# Shaping a Minibinder for a Bacterial Anti-Sigma Factor Antagonist

We begin with a 76-residue minibinder whose four helices lie against a bacterial anti-sigma factor antagonist. Every structure and binding effect we discuss comes from computation, not experiment.

Here is the target: MKTKVLEKYNAVIIELKGDVMGGDDTKEFNQLLHKLIEEGKKNVVIDLGEVKFMNSSGLGMLISGLTTIKRENGSLKLANVTERIESLLIITKLITIFESYDSVDEAIKSFS

And here is the starting binder: MSVREELEENLEEEEDEDSPASRILRRFYRRGLEEFIKKNGGSDDREEAIDKINGLFVKYLKNSKEFLKFLEEENQ

Computed backbone of the complex, before any changes:
């Protein structure tokens, strides 16, 4: 998994590329979120547009990130979810707990 | 490194910061991986292995009262 961090308006965009499978990626992701929280940056968009595969550990990573941000009164939203990943979210019913948008710009607009 | 060894390296131990849902997902992923390993037939490629393990994981998750309770609470 590769990560790229961008800022746009009042949001931070975390672009994920490749496979999201947990392991060491989870530690890197959690460290990034804690750093953003320390900097007061609590409007987060996860861009999944270049994520091909995800396992349950990768889903756990996203859930841990959501829980961590919400505990600090922030928001974590998904954008550009691919067909394979969306199917996994639907069949696991995790689609019901994540706010998912067709684009990063739509996710950013959802922060009021 | 084999597909099996790669997927085993992606296993995570439970952490104190994890939500109950994340712990449930890790438990069922481990169970799905263990079942996949028992069925290890040397013809599976990486993508097929990931899909099969996710299928086993979803089977266990759908029957988990703990996970369904988490979803209900999170949606309220």
């Amino acid at each position: 998994m590769k990560t790229k961090v961008l800022e746009k308006y009042n949001a931070v965009i975390i672009e994920l590329k490749g496979d999201v499978m947990g392991g060491d990626d989870t530690k890197e992701f959690n460290q990034l979120l804690h750093k953003l929280i320390e900097e007061g940056k609590k409007n987060v968009v996860i861009d999944l547009g270049e994520v091909k595969f995800m396992n349950s550990s990768g889903l756990g990573m996203l859930i841990s990130g959501l829980t961590t941000i919400k505990r600090e009164n922030g928001s974590l939203k998904l954008a550009n979810v691919t067909e394979r990943i969306e199917s996994l979210l639907i069949i696991t019913k995790l689609i019901t707990i994540f706010e998912s948008y067709d684009s990063v710009d739509e996710a950013i607009k959802s922060f009021s | 490194m084999s597909v099996r060894e790669e997927l085993e390296e992606n296993l995570e131990e439970e952490e104190d910061e994890d939500s109950p849902a994340s712990r449930i997902l890790r438990r069922f992923y481990r169970r799905g991986l263990e079942e996949f390993i028992k069925k290890n037939g040397g013809s599976d490629d990486r993508e097929e292995a990931i899909d099969k393990i996710n299928g086993l994981f979803v089977k266990y998750l759908k029957n988990s009262k703990e996970f369904l309770k988490f979803l209900e609470e999170e949606n309220q």

The binder's first helix meets the target loop around Met21, and its second rests on Asn55, Ser56, Leu59 and Ile63. The third runs from target Asp19 and Phe53 past Arg84 to Ile91 and Thr92, while the fourth reaches Lys93, Leu94, Ile97 and Lys70. Each mutant is built on the best design so far, which we call the template.

## 1. V58G

Binder Val58, in helix 3, rests against target Ile91, and glycine removes its side chain. Carrying V58G, the binder is predicted to bind far better than the starting design, and it becomes our template.

Gly58 only grazes target Ile91 and Thr92. Elsewhere, binder Phe57, Lys62 and Glu74 gain contacts with target Leu88, Lys93 and Lys70, respectively, though a hydrogen bond to target Thr96 goes. Less bulk probably lets the helix settle closer.

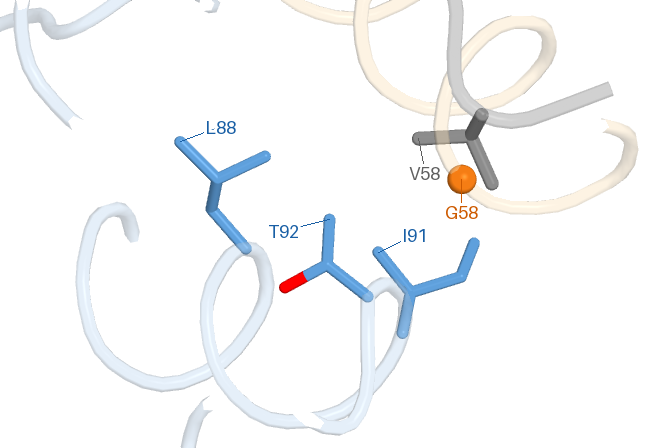
V58G, with the old residue in gray, the new in orange, and target Leu88, Ile91 and Thr92 in blue. Dashes in these pictures mark polar contacts in a single prediction; only those that persist from model to model count as bonds in the text.

## 2. L61Y

One turn along, binder Leu61 leans on target Thr92. The L61Y substitution sharply reduces predicted affinity, so we keep leucine.

No reliable bound arrangement emerges. We can only infer that tyrosine's ring is too large for a closely fitted spot.

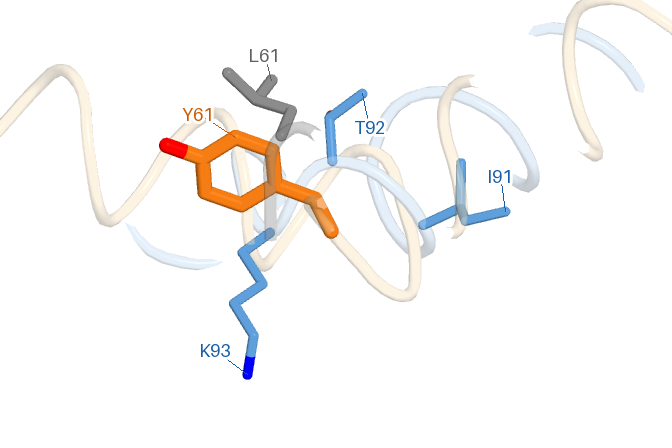
L61Y, overlaid on the template's pose, beside target Ile91, Thr92 and Lys93.

## 3. E13L/L25N

Binder Glu13, in a loop, brushes target Gly23, while Leu25 in helix 2 nestles against target Leu59 and Ile63. The computed outcome of E13L/L25N is a large loss of binding, and the template stands.

This mutant cannot be placed with confidence. Polar asparagine would suit that greasy patch poorly, but we cannot separate the two changes.

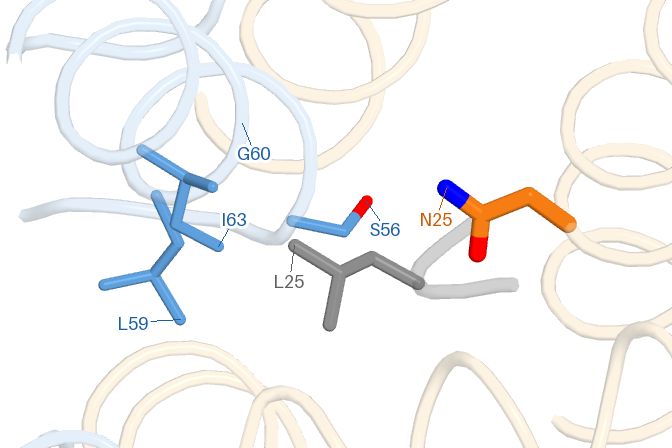
L25N, overlaid on the template's pose, near target Ser56, Leu59, Gly60 and Ile63.

## 4. N54I/E74Y

Binder Asn54, in helix 3, hydrogen-bonds to the backbone of target Met54 and touches Leu88. Binder Glu74, in helix 4, forms a salt bridge with target Lys70 and touches Ile97. In the N54I/E74Y variant, modelled recognition of the target is far poorer, and we keep neither change.

Its placement is uncertain. Each change removes a polar pairing, so either could be responsible.

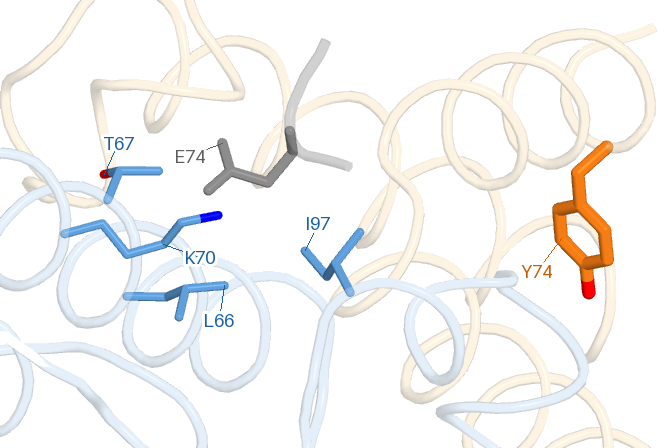
E74Y, overlaid on the template's pose, near target Leu66, Thr67, Lys70 and Ile97.

## 5. G58A/F70W

Both changes add bulk: binder Gly58 skims target Ile91 and Thr92, and binder Phe70, in helix 4, sits on target Ile63. Given G58A/F70W, the binder is expected to bind about as well as before, so the template stays.

Alanine now packs against both its neighbours, and tryptophan spans target Ile63, Leu94 and Ile97. Binder Asn75 regains target Thr96, but binder Phe57 loses target Leu88. Gains and losses may cancel.

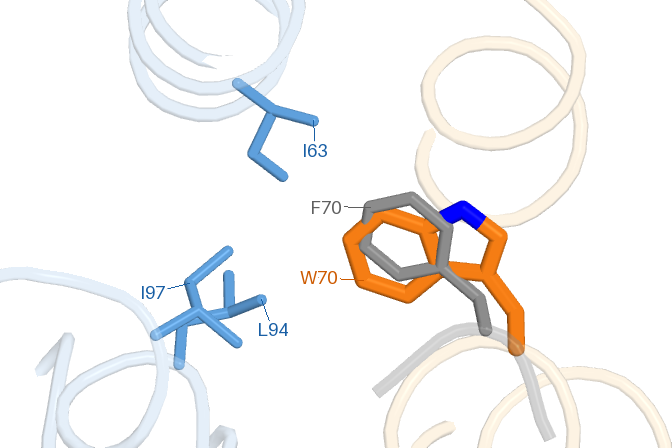
F70W with target Ile63, Leu94 and Ile97.

## 6. E74K

Now we change binder Glu74, the partner of target Lys70, on its own. E74K is expected to lower affinity greatly, and glutamate remains.

We get no trustworthy pose, but the chemistry suggests a reason: an attractive pair becomes two positive charges facing each other.

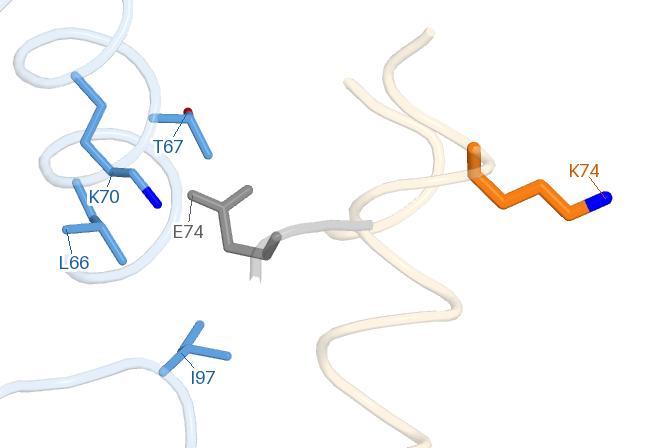
E74K, overlaid on the template's pose, near target Leu66, Thr67, Lys70 and Ile97.

## 7. Y29H/G55W

Binder Tyr29, in helix 2, covers target Asn55 and Ser56, while binder Gly55, in helix 3, just reaches target Ile91. Carrying Y29H/G55W, the binder is severely impaired in predicted binding, and we set it aside.

No dependable complex results. Histidine may cover too little surface, or tryptophan may crowd the helix.

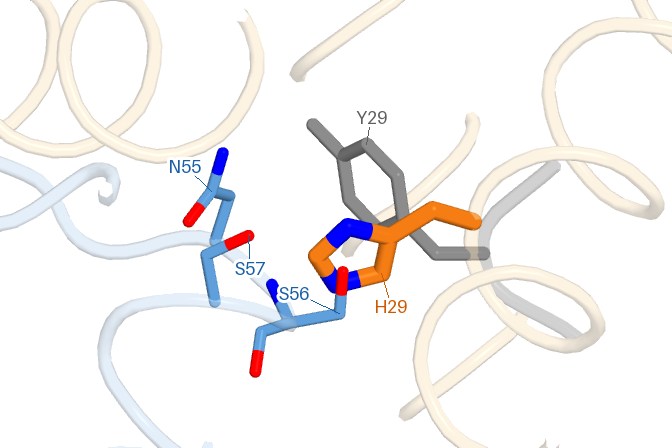
Y29H, overlaid on the template's pose, beside target Asn55, Ser56 and Ser57.

## 8. N10L

In helix 1, binder Asn10 makes only glancing contact with target Met21 and Asn55. The N10L substitution strongly reduces computed affinity and is dropped.

Here the binder sits differently. Leu10 meets target Asn55, Ser56, Leu59 and Leu88, with a backbone hydrogen bond to Ser56. Leucine may draw the binder into an arrangement that serves one residue at the expense of the whole.

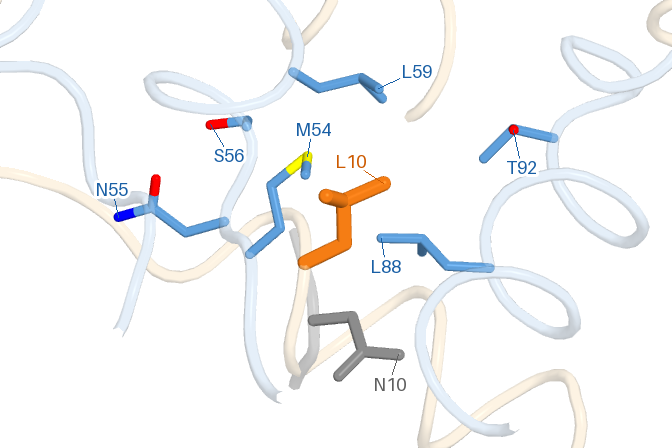
N10L, with the old binder overlaid on the new pose, among target Met54, Asn55, Ser56, Leu59, Leu88 and Thr92.

## 9. E47D/F67N

Binder Glu47, in helix 3, touches target Phe53 and pairs with Arg84. Binder Phe67, in helix 4, lies on target Leu94. The predicted outcome of E47D/F67N is a large loss of binding, so the template holds.

The pose is unresolved. Losing the aromatic ring beside a leucine is a plausible cause, though the shorter acid may contribute.

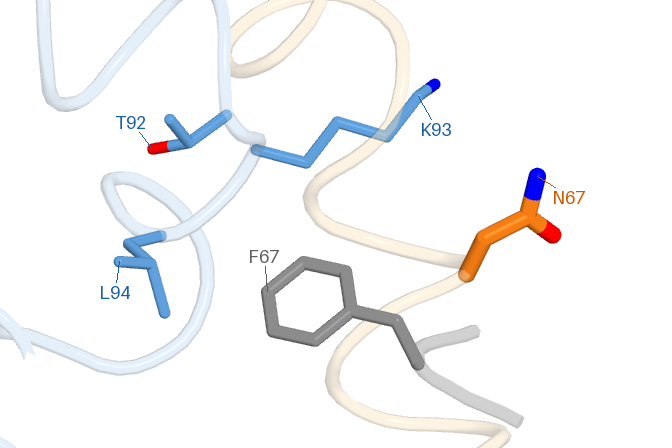
F67N, overlaid on the template's pose, beside target Thr92, Lys93 and Leu94.

## 10. N10K/G58V

Binder Asn10 lightly touches target Met21 and Asn55, as binder Gly58 does target Ile91 and Thr92. In the N10K/G58V variant, predicted recognition is far poorer than in the template, and neither change survives.

There is no convincing pose to inspect. Restoring valine undoes our earlier gain, which may be enough, but lysine's share is unknown.

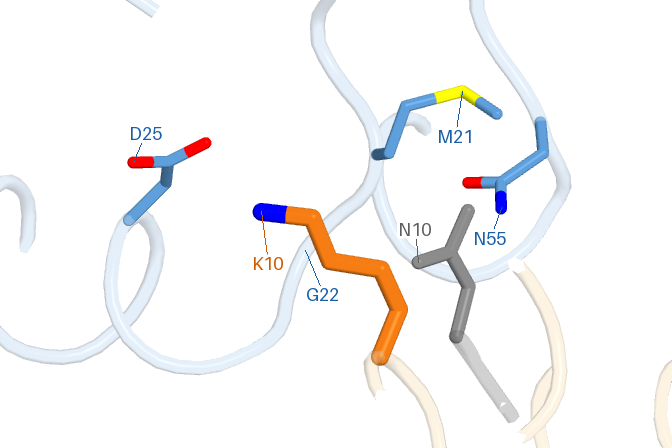
N10K with target Met21, Gly22, Asp25 and Asn55.

## 11. Y29S

We return to binder Tyr29, over target Asn55 and Ser56. If the binder is given Y29S, it is predicted to bind far worse, so tyrosine stays.

The mutant finds no well-defined seat. Serine retains a hydroxyl but lacks the ring, which suggests that reach and broad surface matter here.

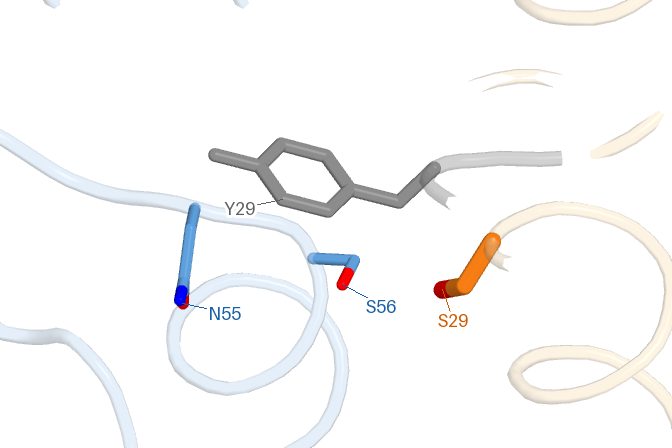
Y29S, overlaid on the template's pose, beside target Asn55 and Ser56.

## 12. E74R

Next, arginine replaces binder Glu74, beside target Lys70 and Ile97. E74R is expected to lower affinity steeply, and we leave it behind.

Its placement is unreliable. Lysine, arginine and the earlier tyrosine all lack the negative charge, so the salt bridge looks important.

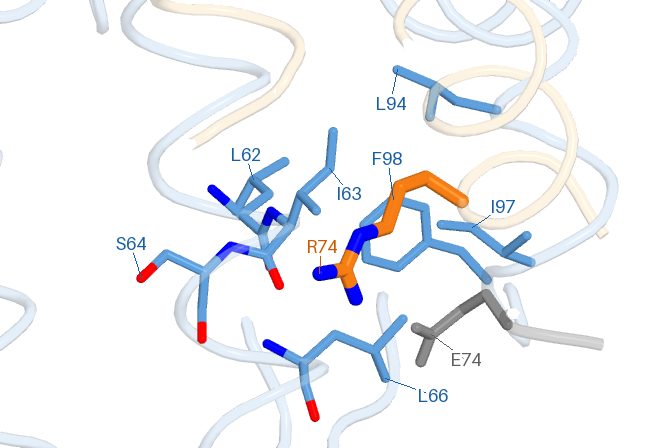
E74R, overlaid on the template's pose, with target Leu62, Ile63, Ser64, Leu66, Leu94, Ile97 and Phe98.

## 13. K62V/F67Y

Binder Lys62, in helix 3, lies against target Lys93, and binder Phe67 against target Leu94. The computed outcome of K62V/F67Y is a gain in binding, giving us a new template.

Val62 contacts target Thr92 and Lys93, and Tyr67 hydrogen-bonds to the Thr92 backbone. The benefit could come from that bond, the added packing, or removing a positive charge beside a lysine.

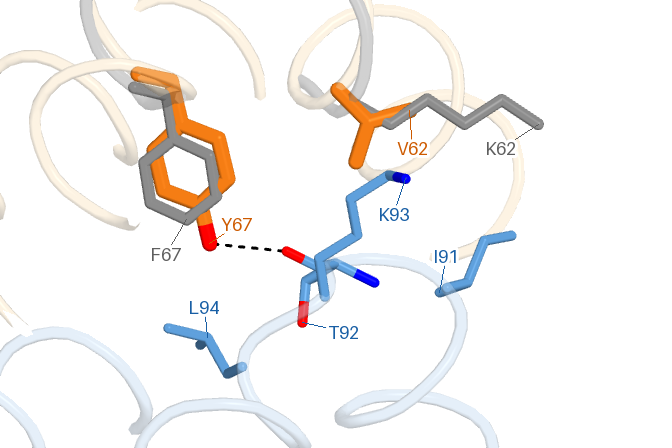
K62V/F67Y with target Ile91, Thr92, Lys93 and Leu94.

## 14. F57H

Binder Phe57, in helix 3, fits among target Ser56, Leu59, Leu88 and Thr92. In the F57H variant, modelled recognition is far poorer, and we retain phenylalanine.

No credible pose appears. Histidine is smaller and more polar, probably a poor match for a site lined by leucines.

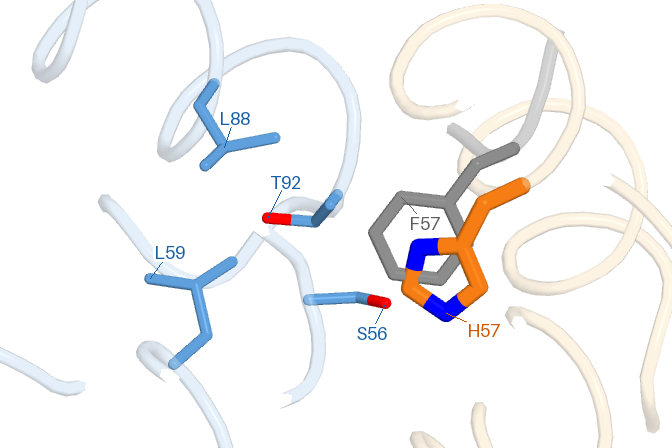
F57H with target Ser56, Leu59, Leu88 and Thr92.

## 15. G58V

This time binder Gly58, still grazing target Ile91 and Thr92, changes alone. Given G58V, the binder is expected to bind far worse, so glycine stays.

Valine touches target Ile91, and some contacts appear elsewhere. However, binder Phe57 loses target Leu88 and Thr92, and binder Glu47 loses its bridge to target Arg84. Branched valine seems to act as a wedge where the smaller alanine, alongside F70W, is tolerated.

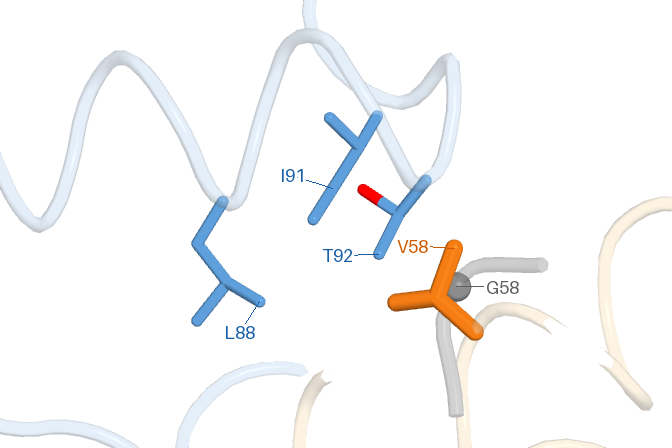
G58V with target Leu88, Ile91 and Thr92.

## 16. N10Q/E47A

Binder Asn10 brushes target Met21, Asn55 and Ser57, while binder Glu47 touches target Phe53 and bridges to Arg84. N10Q/E47A is expected to raise affinity, and both changes enter the template.

Gln10 only skims target Asn55, and Ala47 keeps target Phe53 but gives up the salt bridge. These contacts do not explain the gain, and neither change can take sole credit.

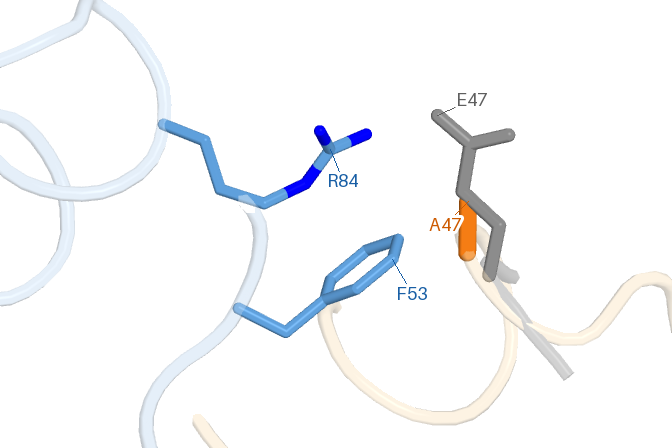
E47A with target Phe53 and Arg84.

## 17. G55E/N75Q

Binder Gly55 lies at the fringe of target Ile91, and binder Asn75, in helix 4, just meets target Thr96 and Ile97. Carrying G55E/N75Q, the binder is essentially unchanged in predicted binding, so we keep the template.

Glu55 still hardly engages. Gln75 hydrogen-bonds to the backbone of target Thr96, and binder Leu71 reaches target Ile97. Such edge contacts may be worth little.

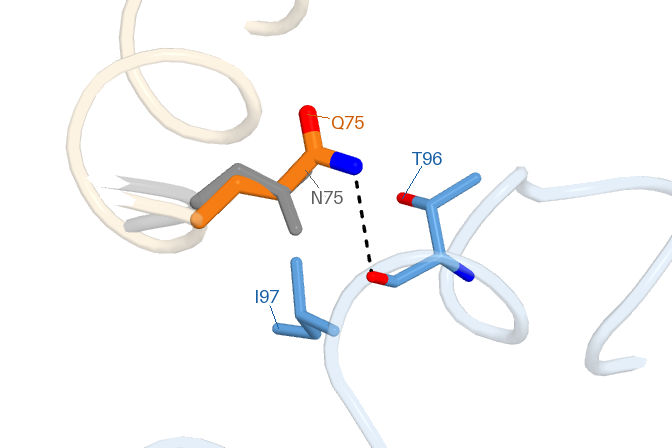
N75Q with target Thr96 and Ile97.

## 18. D51K/L61R

In helix 3, binder Asp51 forms a salt bridge with target Arg84, and binder Leu61 rests on target Thr92. The D51K/L61R substitutions greatly reduce predicted affinity, and the template stands.

Without a secure pose, we can only suspect repulsion from target Arg84, or a bulky charged group where leucine fits snugly.

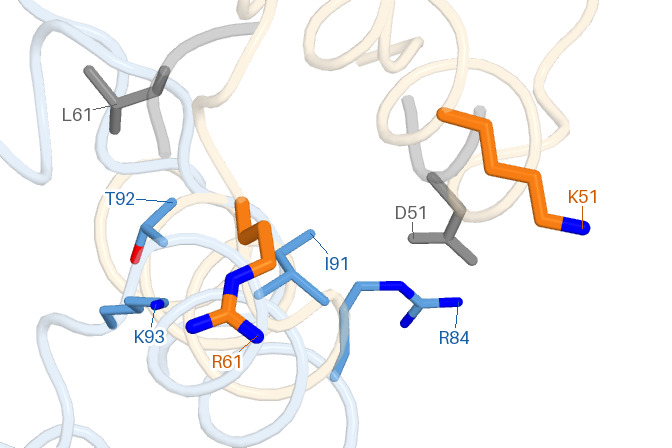
D51K/L61R, overlaid on the template's pose, near target Arg84, Ile91, Thr92 and Lys93.

## What this target wants

Our best design is mutant 16, which carries N10Q/E47A/V58G/K62V/F67Y. It is predicted to bind far better than the start, with a confidently modelled interface.

Here is its sequence: MSVREELEEQLEEEEDEDSPASRILRRFYRRGLEEFIKKNGGSDDRAEAIDKINGLFGKYLVNSKEYLKFLEEENQ

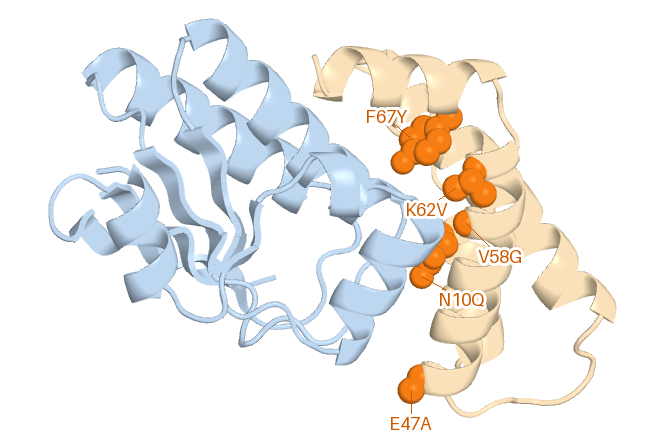
The final complex, with the target pale blue, the binder pale orange, and side chains that differ from the start as orange spheres.

The predictions favor a close-fitting hydrophobic centre: binder Phe57 against target Leu59 and Leu88, binder Leu25 against target Leu59 and Ile63, and binder Leu61 against target Thr92. They also favor a broad ring at binder position 29 and minimal bulk at 58, preferably glycine.

Around that centre, they favor an acid at binder position 74, facing target Lys70. Binder Asp51 and Asn54, paired with target Arg84 and the Met54 backbone, look worth keeping, though neither is changed alone. Binder Val62 with Tyr67, and Gln10 with Ala47, are supported only as pairs.

The predictions disfavor polar replacements in the centre, valine at 58, tyrosine at 61, leucine at 10 and positive charge at 74. For this target, they appear to reward a well-seated third helix more than extra contacts at the edge.